# Changing a Minibinder Against an Mth938-like Domain, One Design at a Time

The target is the Mth938-like domain-containing protein from Profftella, and the binder is a minibinder of 64 residues.

Target sequence: MELKKIINTKHQTIVAYTNYGVKFRNGIFYTKSFLVSPEIDPIFWSINKYNFLTKKDFIHISKFNPSVVILGTGNIQHFIHPKLTYILTQKNIGIECMNNQAACRTYNILVSDDIKAMLALILD

Starting binder sequence: DEKKQLKKNALEPVDQLMKDAKKKGNKKAYKLAEKYLKEFSKAEYDKSMSDGIMEIIELVEKNQ

Predicted complex (target, then binder):
Amino acid sequence: MELKKIINTKHQTIVAYTNYGVKFRNGIFYTKSFLVSPEIDPIFWSINKYNFLTKKDFIHISKFNPSVVILGTGNIQHFIHPKLTYILTQKNIGIECMNNQAACRTYNILVSDDIKAMLALILD
Amino acid sequence: DEKKQLKKNALEPVDQLMKDAKKKGNKKAYKLAEKYLKEFSKAEYDKSMSDGIMEIIELVEKNQ
Repeated sequence: MELKKIINTKHQTIVAYTNYGVKFRNGIFYTKSFLVSPEIDPIFWSINKYNFLTKKDFIHISKFNPSVVILGTGNIQHFIHPKLTYILTQKNIGIECMNNQAACRTYNILVSDDIKAMLALILD
Repeated sequence: DEKKQLKKNALEPVDQLMKDAKKKGNKKAYKLAEKYLKEFSKAEYDKSMSDGIMEIIELVEKNQ
């Protein structure tokens, strides 16, 4: 049971993070920012730098109704003002901001624990 | 249409990898990127193309 469960979520897990993009277990490599959860394939996200984030981005993310959002802000962690993310808090959706390498690792851990996480990864 | 966008996005870093390899004098990575760019321009995006891109990245990053 646990092996089958882990295998089911492995198709949404990240196997490589590089300076040029992210490779998923299904062999597909993504070089532009994306949103992903265990239930959806990566969705193109037009944001390519953390300082272009707006409230609309977080409103959009909130509509997927994840339990937690893992936000990768780039090669280093950047501060994201709570005014942008308050819609998530209002819906009791957790949010954690970190650098992209940490974000990919955290997402994989949460997905392997069957947590409904959403990874929002900003690639430039 | 979506597959076409994925391919376009995946090939963009191959061009950047070639430039990075040339700047660092990494002839092995440069030639590999050039070969794969030719092959990928006419192909559908699949796991094989993804594996080729990763091979180039490893060569470029290992040069450090």

Every structure and every binding outcome described here was computed by a model, not measured, so experiments might tell a different story.

## E12H and M54Y

The first design carried two changes to the binder. E12H, in helix 1, replaced an acidic side chain with an aromatic ring that is mostly neutral. M54Y, in helix 3, replaced a flexible, apolar side chain with a larger aromatic one bearing a hydroxyl. The starting design served as the running best, but its modelled placement on the target was too uncertain to say what Glu12 or Met54 touched.

The pair was predicted to weaken binding, so the starting design was kept. The new placement was just as unclear, and the contacts cannot explain the result or divide the blame.

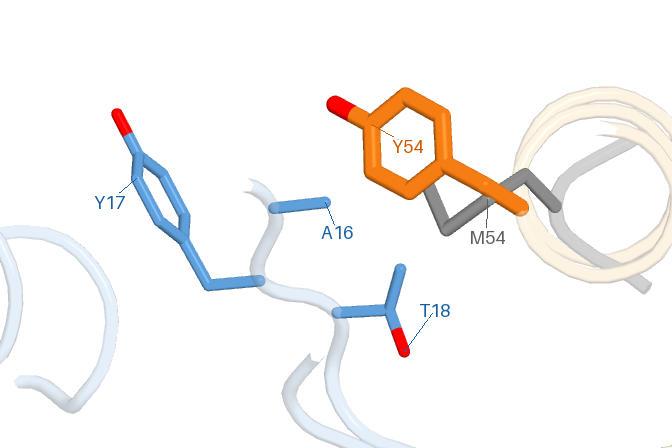
Close-up of M54Y with the old binder laid onto the new pose, the old side chain in gray, the new one in orange and target residues Ala16, Tyr17 and Thr18 in blue. The close-ups each come from a single predicted structure, whose polar contacts are dashed; the discussion ignores those that don't recur across predictions.

## A10S and E61D

The next design returned to the starting sequence and made two small changes. A10S added a hydroxyl to a small side chain in helix 1. E61D, in helix 3, kept the negative charge but shortened the side chain that carries it. Neither residue had a contact that could be trusted in the running best.

Predicted binding was weaker, and the running best stayed as it was. Again no dependable contacts emerged, so the cause remains open, as does the share of each change.

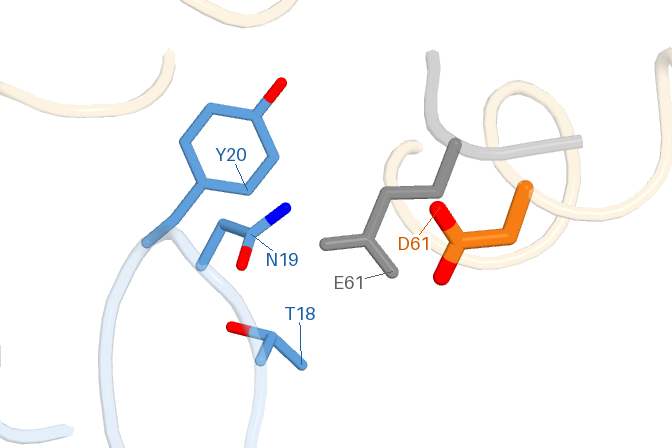
Close-up of E61D, with target residues Thr18, Asn19 and Tyr20.

## Y45E and E61D

Here E61D came back with a different partner. Y45E, in the loop shortly before helix 3, exchanged an aromatic side chain for a negatively charged one. The contacts of Tyr45, like those of Glu61, could not be read in the running best.

This design was expected to be a weaker binder and was set aside. Its placement was also unresolved. The structure gives no explanation, and the result does not show which change mattered more.

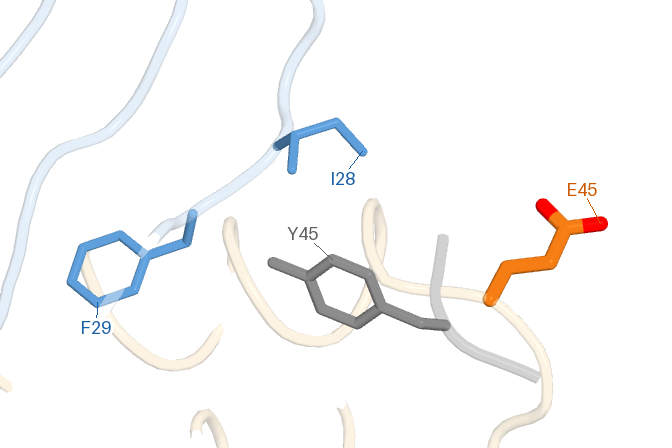
Close-up of Y45E, with target residues Ile28 and Phe29.

## E61K

This design changed position 61 alone. E61K kept a long, charged side chain in helix 3 but reversed its sign from negative to positive. What Glu61 did at the interface was still unknown.

The calculation disfavored the change, and the starting design remained the running best. With nothing else altered, the predicted loss belongs to E61K itself. A positive charge may suit this spot less well than a negative one, though no reliable contacts were there to confirm it.

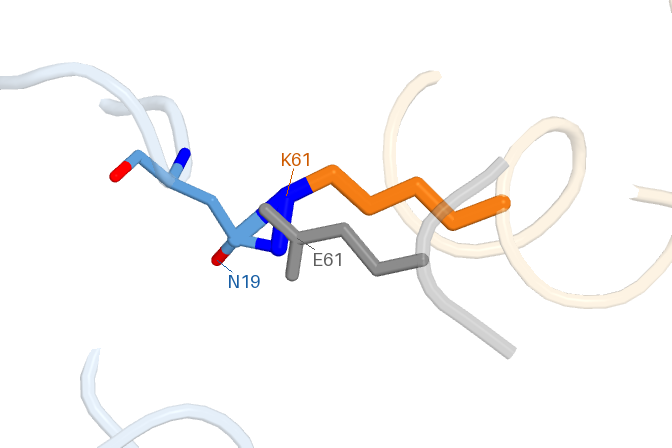
Close-up of E61K with the old binder laid onto the new pose, and target residue Asn19.

## E12D

Position 12 in helix 1 was now changed on its own. E12D preserved the acidic group and removed one carbon from the side chain. Glu12 had no readable contacts in the running best.

Predicted binding was about the same, and the change was not carried forward. The placement did become clearer: Asp12 hydrogen-bonded to the target's Thr31 and packed against it. Keeping the acid may be why little was lost, but the new contacts brought no predicted gain.

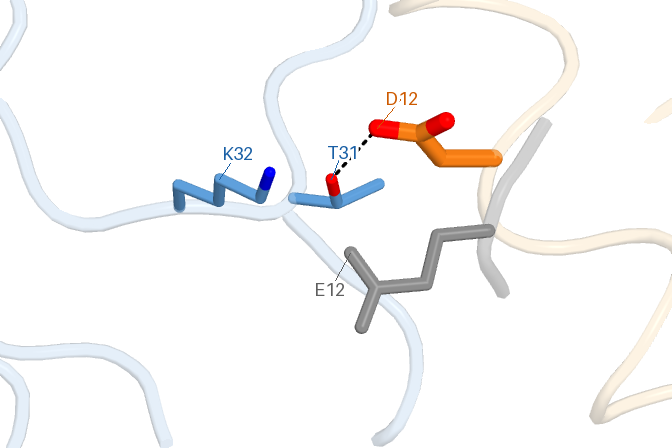
Close-up of E12D, with target residues Thr31 and Lys32.

## P13V and M54L

Two apolar residues were exchanged for other apolar ones. P13V replaced a rigid proline in helix 1 with valine, and M54L replaced methionine in helix 3 with the branched leucine. Neither original residue could be assigned a contact.

Predicted binding was stronger, and both changes were carried forward in a new running best. Val13 now packed against the target's Tyr20 and Thr31, while Leu54 packed against Lys23 and Phe29. Apolar side chains probably suit these partly greasy surfaces. Since the changes arrived together, neither can claim the gain.

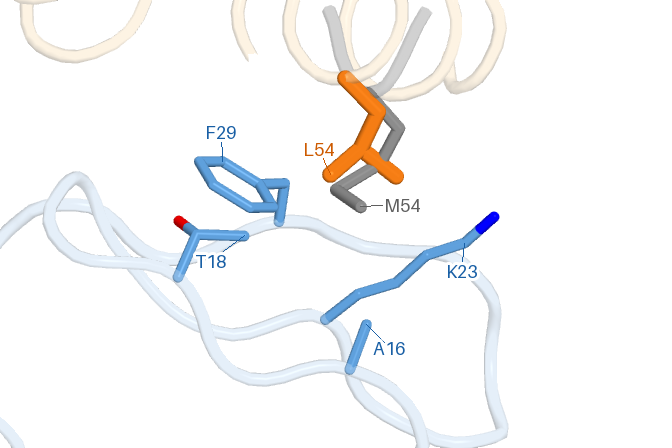
Close-up of M54L, with target residues Ala16, Thr18, Lys23 and Phe29.

## E2D and E61Q

With the new running best, contacts could be read. Glu2, near the start of helix 1, hydrogen-bonded to the target's Tyr30. Glu61, in helix 3, used its side chain to hydrogen-bond to the backbone of Asn19. E2D shortened the first side chain and kept its charge; E61Q kept the length of the second and removed its charge.

The pair was predicted to weaken binding by a wide margin, and the running best was unchanged. Neither new residue had a dependable contact. A shorter reach at position 2 or a lost charge at position 61 could have contributed, but the design does not separate them.

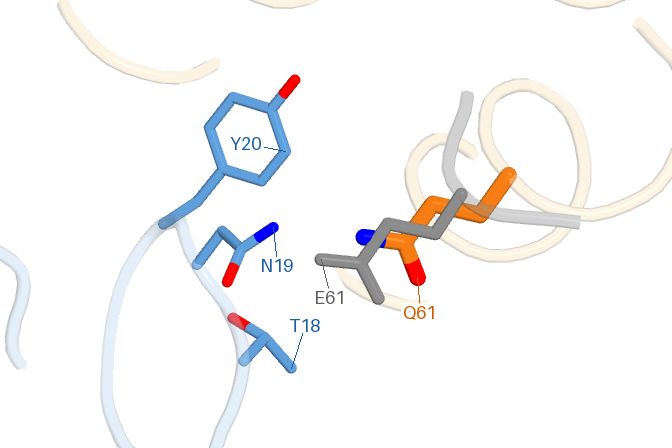
Close-up of E61Q, with target residues Thr18, Asn19 and Tyr20.

## L6I and E61M

Leu6, in helix 1, packed against three target residues: Ile28, Tyr30 and Phe44. L6I kept the side chain apolar and the same size but moved its branch closer to the backbone. E61M replaced the acid that hydrogen-bonded to the backbone of Asn19 with an apolar side chain.

This design was expected to be a much weaker binder, and it was dropped. The contacts of both residues could no longer be placed. Methionine cannot replace the hydrogen bond of Glu61, which may be part of the reason, but the altered shape at position 6 may matter too.

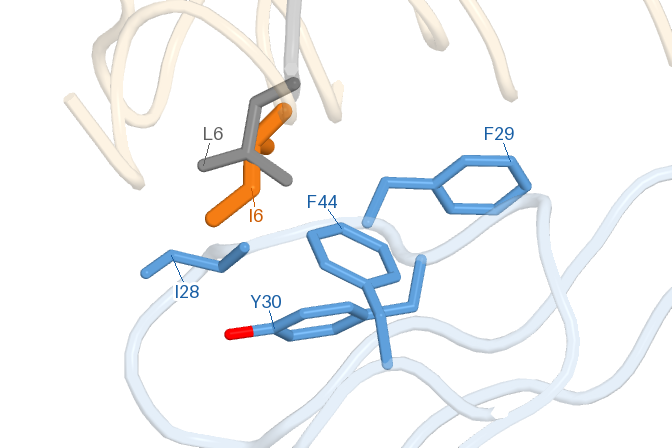
Close-up of L6I, with target residues Ile28, Phe29, Tyr30 and Phe44.

## L6M and V13Q

Leu6 still packed against Ile28, Tyr30 and Phe44, and Val13, further along helix 1, packed against Tyr20 and Thr31. L6M substituted a longer, more flexible apolar side chain. V13Q put a polar side chain where a compact apolar one had been.

The calculation strongly disfavored the combination, and the running best held. Neither position kept a reliable contact. Glutamine's polarity may fit poorly where valine had packed, though L6M could be equally responsible.

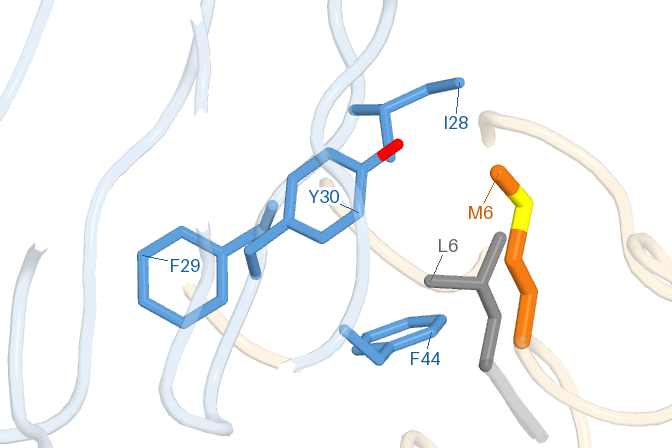
Close-up of L6M, with target residues Ile28, Phe29, Tyr30 and Phe44.

## L6A

This single change cut Leu6 back to a small methyl group. The leucine's partners were Ile28, Tyr30 and Phe44.

Predicted binding was weaker, and the running best was retained. Ala6 still packed against Ile28 but no longer reached Tyr30 or Phe44, so lost apolar contact is a likely reason. The rest of the interface shifted as well. Val13 exchanged Tyr20 for Phe29, while Asn9 and Glu12 lost their contacts with Lys32, including Glu12's salt bridge. New hydrogen bonds from Tyr45 to the backbone of Gly27 and from Ser50 to Lys23 did not make up the predicted loss.

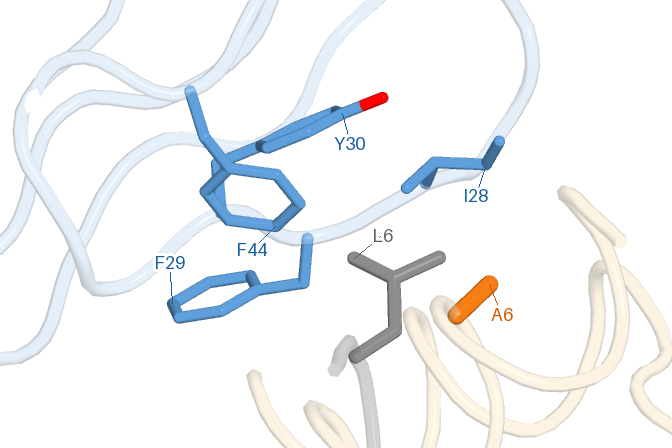
Close-up of L6A, with target residues Ile28, Phe29, Tyr30 and Phe44.

## E2R and D51F

Both changes removed a negative charge. E2R reversed the charge of the residue that hydrogen-bonded to Tyr30. D51F, in helix 3, replaced an aspartate that formed a salt bridge with the target's Lys23 by a large apolar ring.

Predicted binding was far weaker, and neither change was kept. No dependable contacts remained at either site. Phenylalanine cannot form a salt bridge with Lys23, which may account for some of the loss, but the effect of E2R cannot be separated from it.

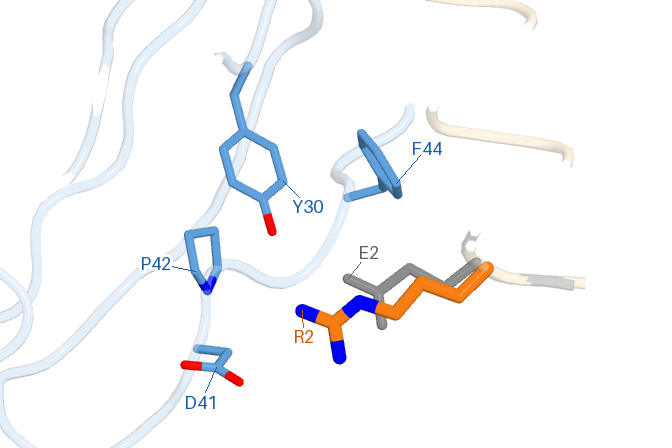
Close-up of E2R with the variant laid onto the earlier design's pose, and target residues Tyr30, Asp41, Pro42 and Phe44.

## Q16V

Gln16 sits in helix 1, where it made only slight contact with the target's Tyr20. Q16V, made alone, replaced this long polar side chain with a shorter apolar one.

The change was predicted to weaken binding greatly, so Gln16 stayed. The binder's placement became unclear, and no contact of Val16 could be relied on. So slight a contact in the running best does not explain so large a predicted loss.

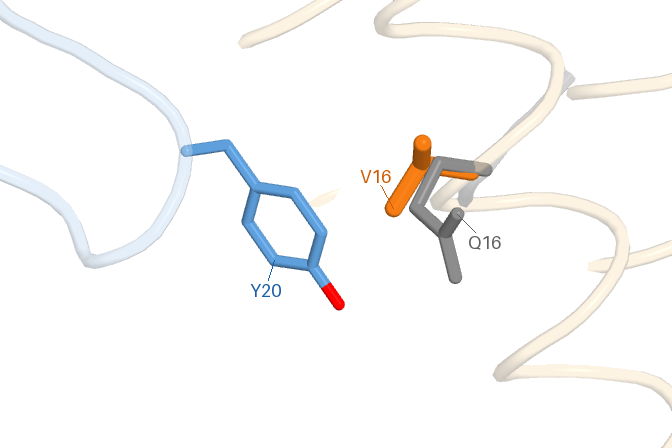
Close-up of Q16V with the variant laid onto the earlier design's pose, and target residue Tyr20.

## E2Y and D51N

Positions 2 and 51 were changed together again. E2Y replaced the acid that hydrogen-bonded to Tyr30 with a large aromatic side chain that also carries a hydroxyl. D51N removed the charge of the aspartate paired with Lys23 while keeping a polar group of similar size.

Predicted binding was far stronger, and both changes entered the running best. Tyr2 kept the hydrogen bond to Tyr30, packed against Tyr30 and Phe44, and gained a side-chain hydrogen bond to the backbone of Pro42. Asn51 held on to Lys23 through a hydrogen bond instead of a salt bridge, and Ser50 newly packed against Ile28. Tyrosine's mix of aromatic surface and polarity probably suits its neighbors, but the gain belongs to the pair.

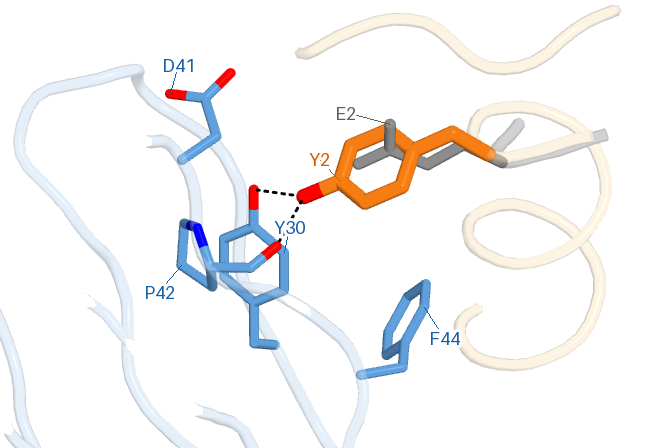
Close-up of E2Y, with target residues Tyr30, Asp41, Pro42 and Phe44.

## Y45F

Tyr45, in the loop before helix 3, packed against the target's Ile28. Y45F removed only its hydroxyl and left the aromatic ring.

The calculation favored the change, and Phe45 joined the running best. Its listed contact was the same, with the ring packed against Ile28. A less polar side chain may sit more comfortably beside this apolar residue, although the unchanged contact cannot prove it.

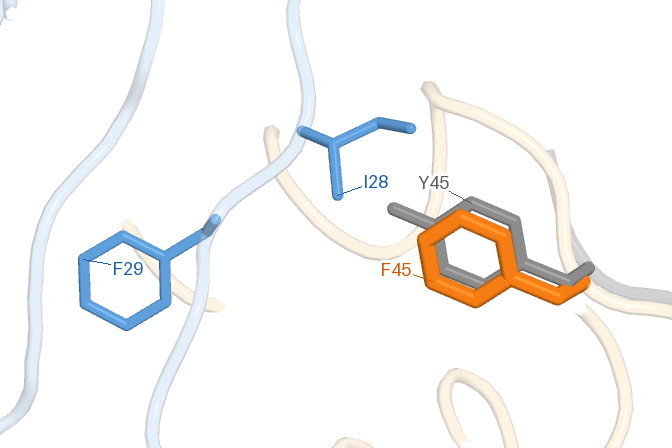
Close-up of Y45F, with target residues Ile28 and Phe29.

## Q16T

Position 16 in helix 1 was revisited, with Gln16 still lightly touching Tyr20. Q16T kept some polarity but made the side chain much shorter.

This design was expected to be a far weaker binder, and glutamine was retained. Thr16 made no lasting contact with the target, and nearby Asp20 lost its hydrogen bond to Tyr20. Two hydrogen bonds appeared elsewhere: one from the backbone of Asn9 to Thr31, the other from the side chain of Ser50 to the backbone of Gly27. The shorter side chain may support the Tyr20 region less well, but the contacts only partly explain so large a predicted drop.

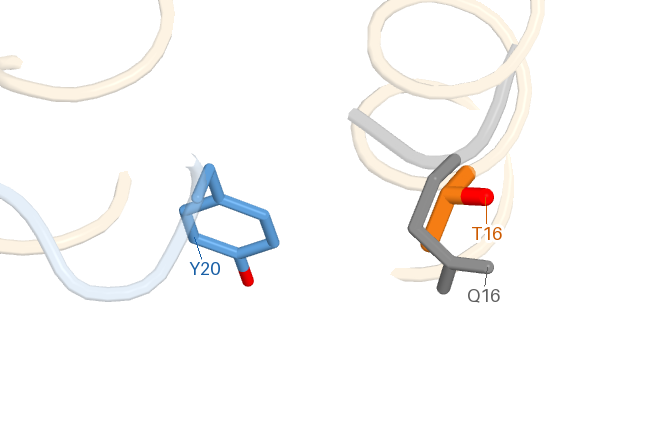
Close-up of Q16T, with target residue Tyr20.

## L6K and K47Q

Leu6 again packed against Ile28, Tyr30 and Phe44, while Lys47, early in helix 3, packed against Gly27. L6K placed a positive charge at the apolar position. K47Q removed a positive charge and shortened the side chain.

The pair was predicted to weaken binding severely, and the running best did not change. Neither residue's contacts could be placed with any assurance. A charged lysine is a likely misfit among Leu6's partners, but this design alone cannot rule out a contribution from K47Q.

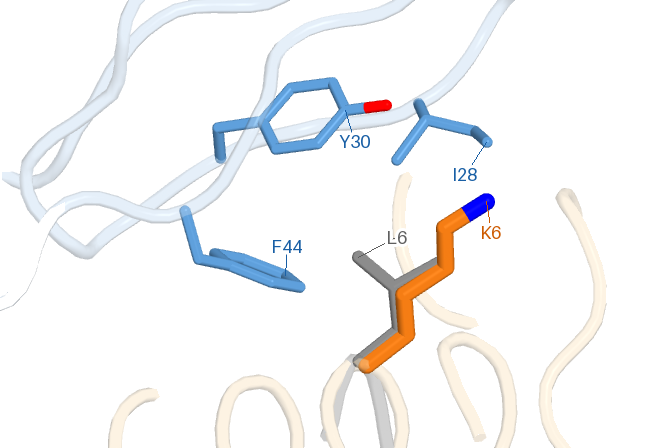
Close-up of L6K with the variant laid onto the earlier design's pose, and target residues Ile28, Tyr30 and Phe44.

## L6K

This design made the change at position 6 without K47Q. The starting point was the same: Leu6 packed against Ile28, Tyr30 and Phe44.

Predicted binding was again far weaker, and leucine was kept. The interface could not be placed reliably, so no new contacts can be described. Still, L6K was enough by itself to bring a large predicted loss, probably because its charge is poorly matched to a largely apolar contact site. The effect of K47Q remains unknown.

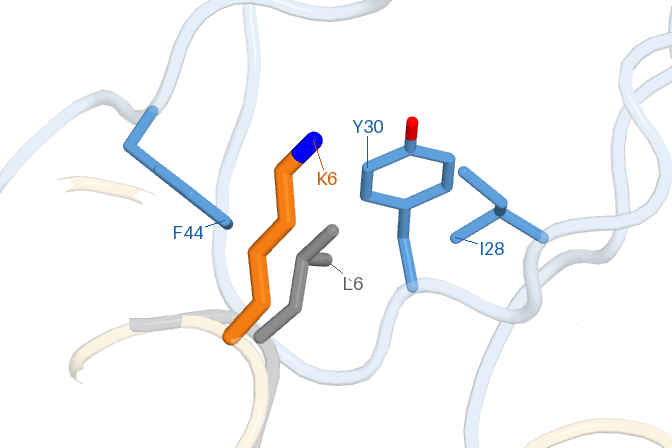
Close-up of L6K alone with the variant laid onto the earlier design's pose, and target residues Ile28, Tyr30 and Phe44.

## L54A

Leu54, in helix 3, packed against the target's Lys23 and Phe29. L54A removed most of that side chain and was the only change.

The calculation disfavored it by a large margin, and Leu54 remained in place. Ala54 kept only a faint contact with Lys23 and lost Phe29 altogether. Ser50 gained a side-chain hydrogen bond to the backbone of Gly27, which did not offset the predicted loss. The likely reason is the missing apolar bulk.

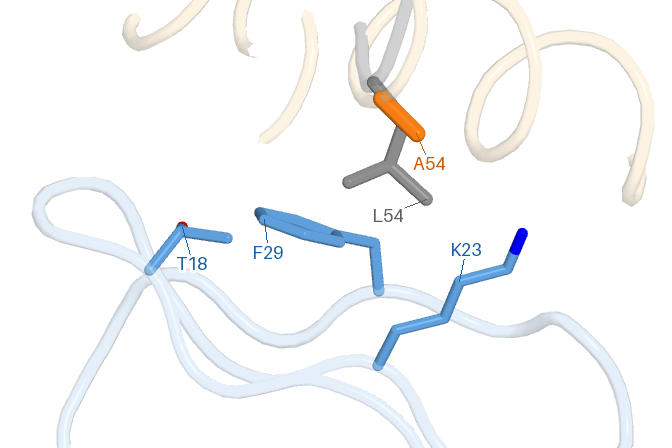
Close-up of L54A, with target residues Thr18, Lys23 and Phe29.

## F45Y and S50G

F45Y restored the hydroxyl at position 45, where Phe45 packed against Ile28. S50G, in helix 3, removed the whole side chain of a serine that packed against Ile28 and Phe29 and hydrogen-bonded to the backbone of Phe29.

Predicted binding was much weaker, and neither change was adopted. Tyr45 still packed against Ile28 and gained a side-chain hydrogen bond to the backbone of Phe29, but Gly50 had only faint contacts with Lys23, Gly27 and Phe29. Elsewhere, Tyr2 lost its hydrogen bond to the backbone of Pro42, and Leu54 packed against Ala16 instead of Phe29. Losing serine's side chain may have loosened this region, though the two changes were not tested apart.

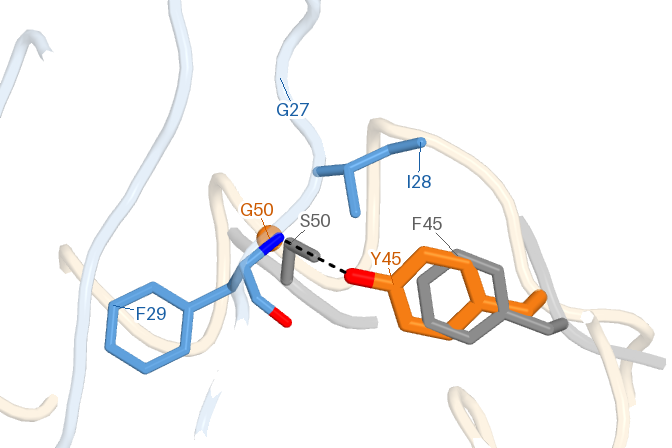
Close-up of S50G and F45Y, with target residues Gly27, Ile28 and Phe29.

## The overall best design

The best design was the one that added Y45F. Relative to the start it carries E2Y, P13V, D51N, M54L and Y45F, and it is predicted to bind far more strongly.

Final binder sequence: DYKKQLKKNALEVVDQLMKDAKKKGNKKAYKLAEKYLKEFSKAEFDKSMSNGILEIIELVEKNQ

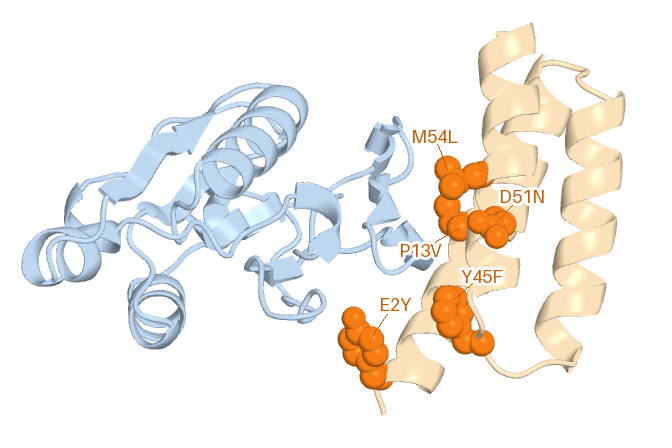
The whole final complex, with the target in pale blue, the binder in pale orange and the side chains that differ from the start shown as orange spheres.

## What this target wants from a binder

The predictions favor a binder that lays apolar side chains from helix 1, helix 3 and the loop before it across the target's Ile28, Phe29, Tyr30 and Phe44, with polar groups around them.

Position 6 is the clearest case. It favors leucine, which packs against Ile28, Tyr30 and Phe44. Alanine alone was predicted to be worse and lysine alone far worse; isoleucine and methionine also fared badly, but only alongside other changes. Position 54 likewise favors leucine against Lys23 and Phe29, and cutting it to alanine brought a large predicted loss. Phenylalanine is favored at position 45, beside Ile28. Valine at position 13 belongs to a favored pair, so its own value is less certain.

At position 2, tyrosine offers both an aromatic face for Tyr30 and Phe44 and hydrogen bonds to Tyr30 and the backbone of Pro42. Position 51 seems to need a polar side chain that can meet Lys23, and asparagine did so in the best design. These two changes were tested only together, so their separate worth is unknown.

Other positions call for restraint. Gln16 touches Tyr20 only lightly, yet valine and threonine were each predicted to be far worse, for reasons the contacts do not settle. At position 12 an acid looks sensible, since Glu12 forms a salt bridge with Lys32 in the best design and aspartate scored about evenly in the starting one. Ser50 is best left alone, although its loss was tested only beside F45Y. Glu61 has no listed contact in the best design, but no replacement was favored, and lysine alone was predicted to be worse.

The predictions therefore advise against placing charge at position 6, trimming the leucines at 6 and 54, or shortening Gln16. They also caution against judging a residue by its visible contacts alone.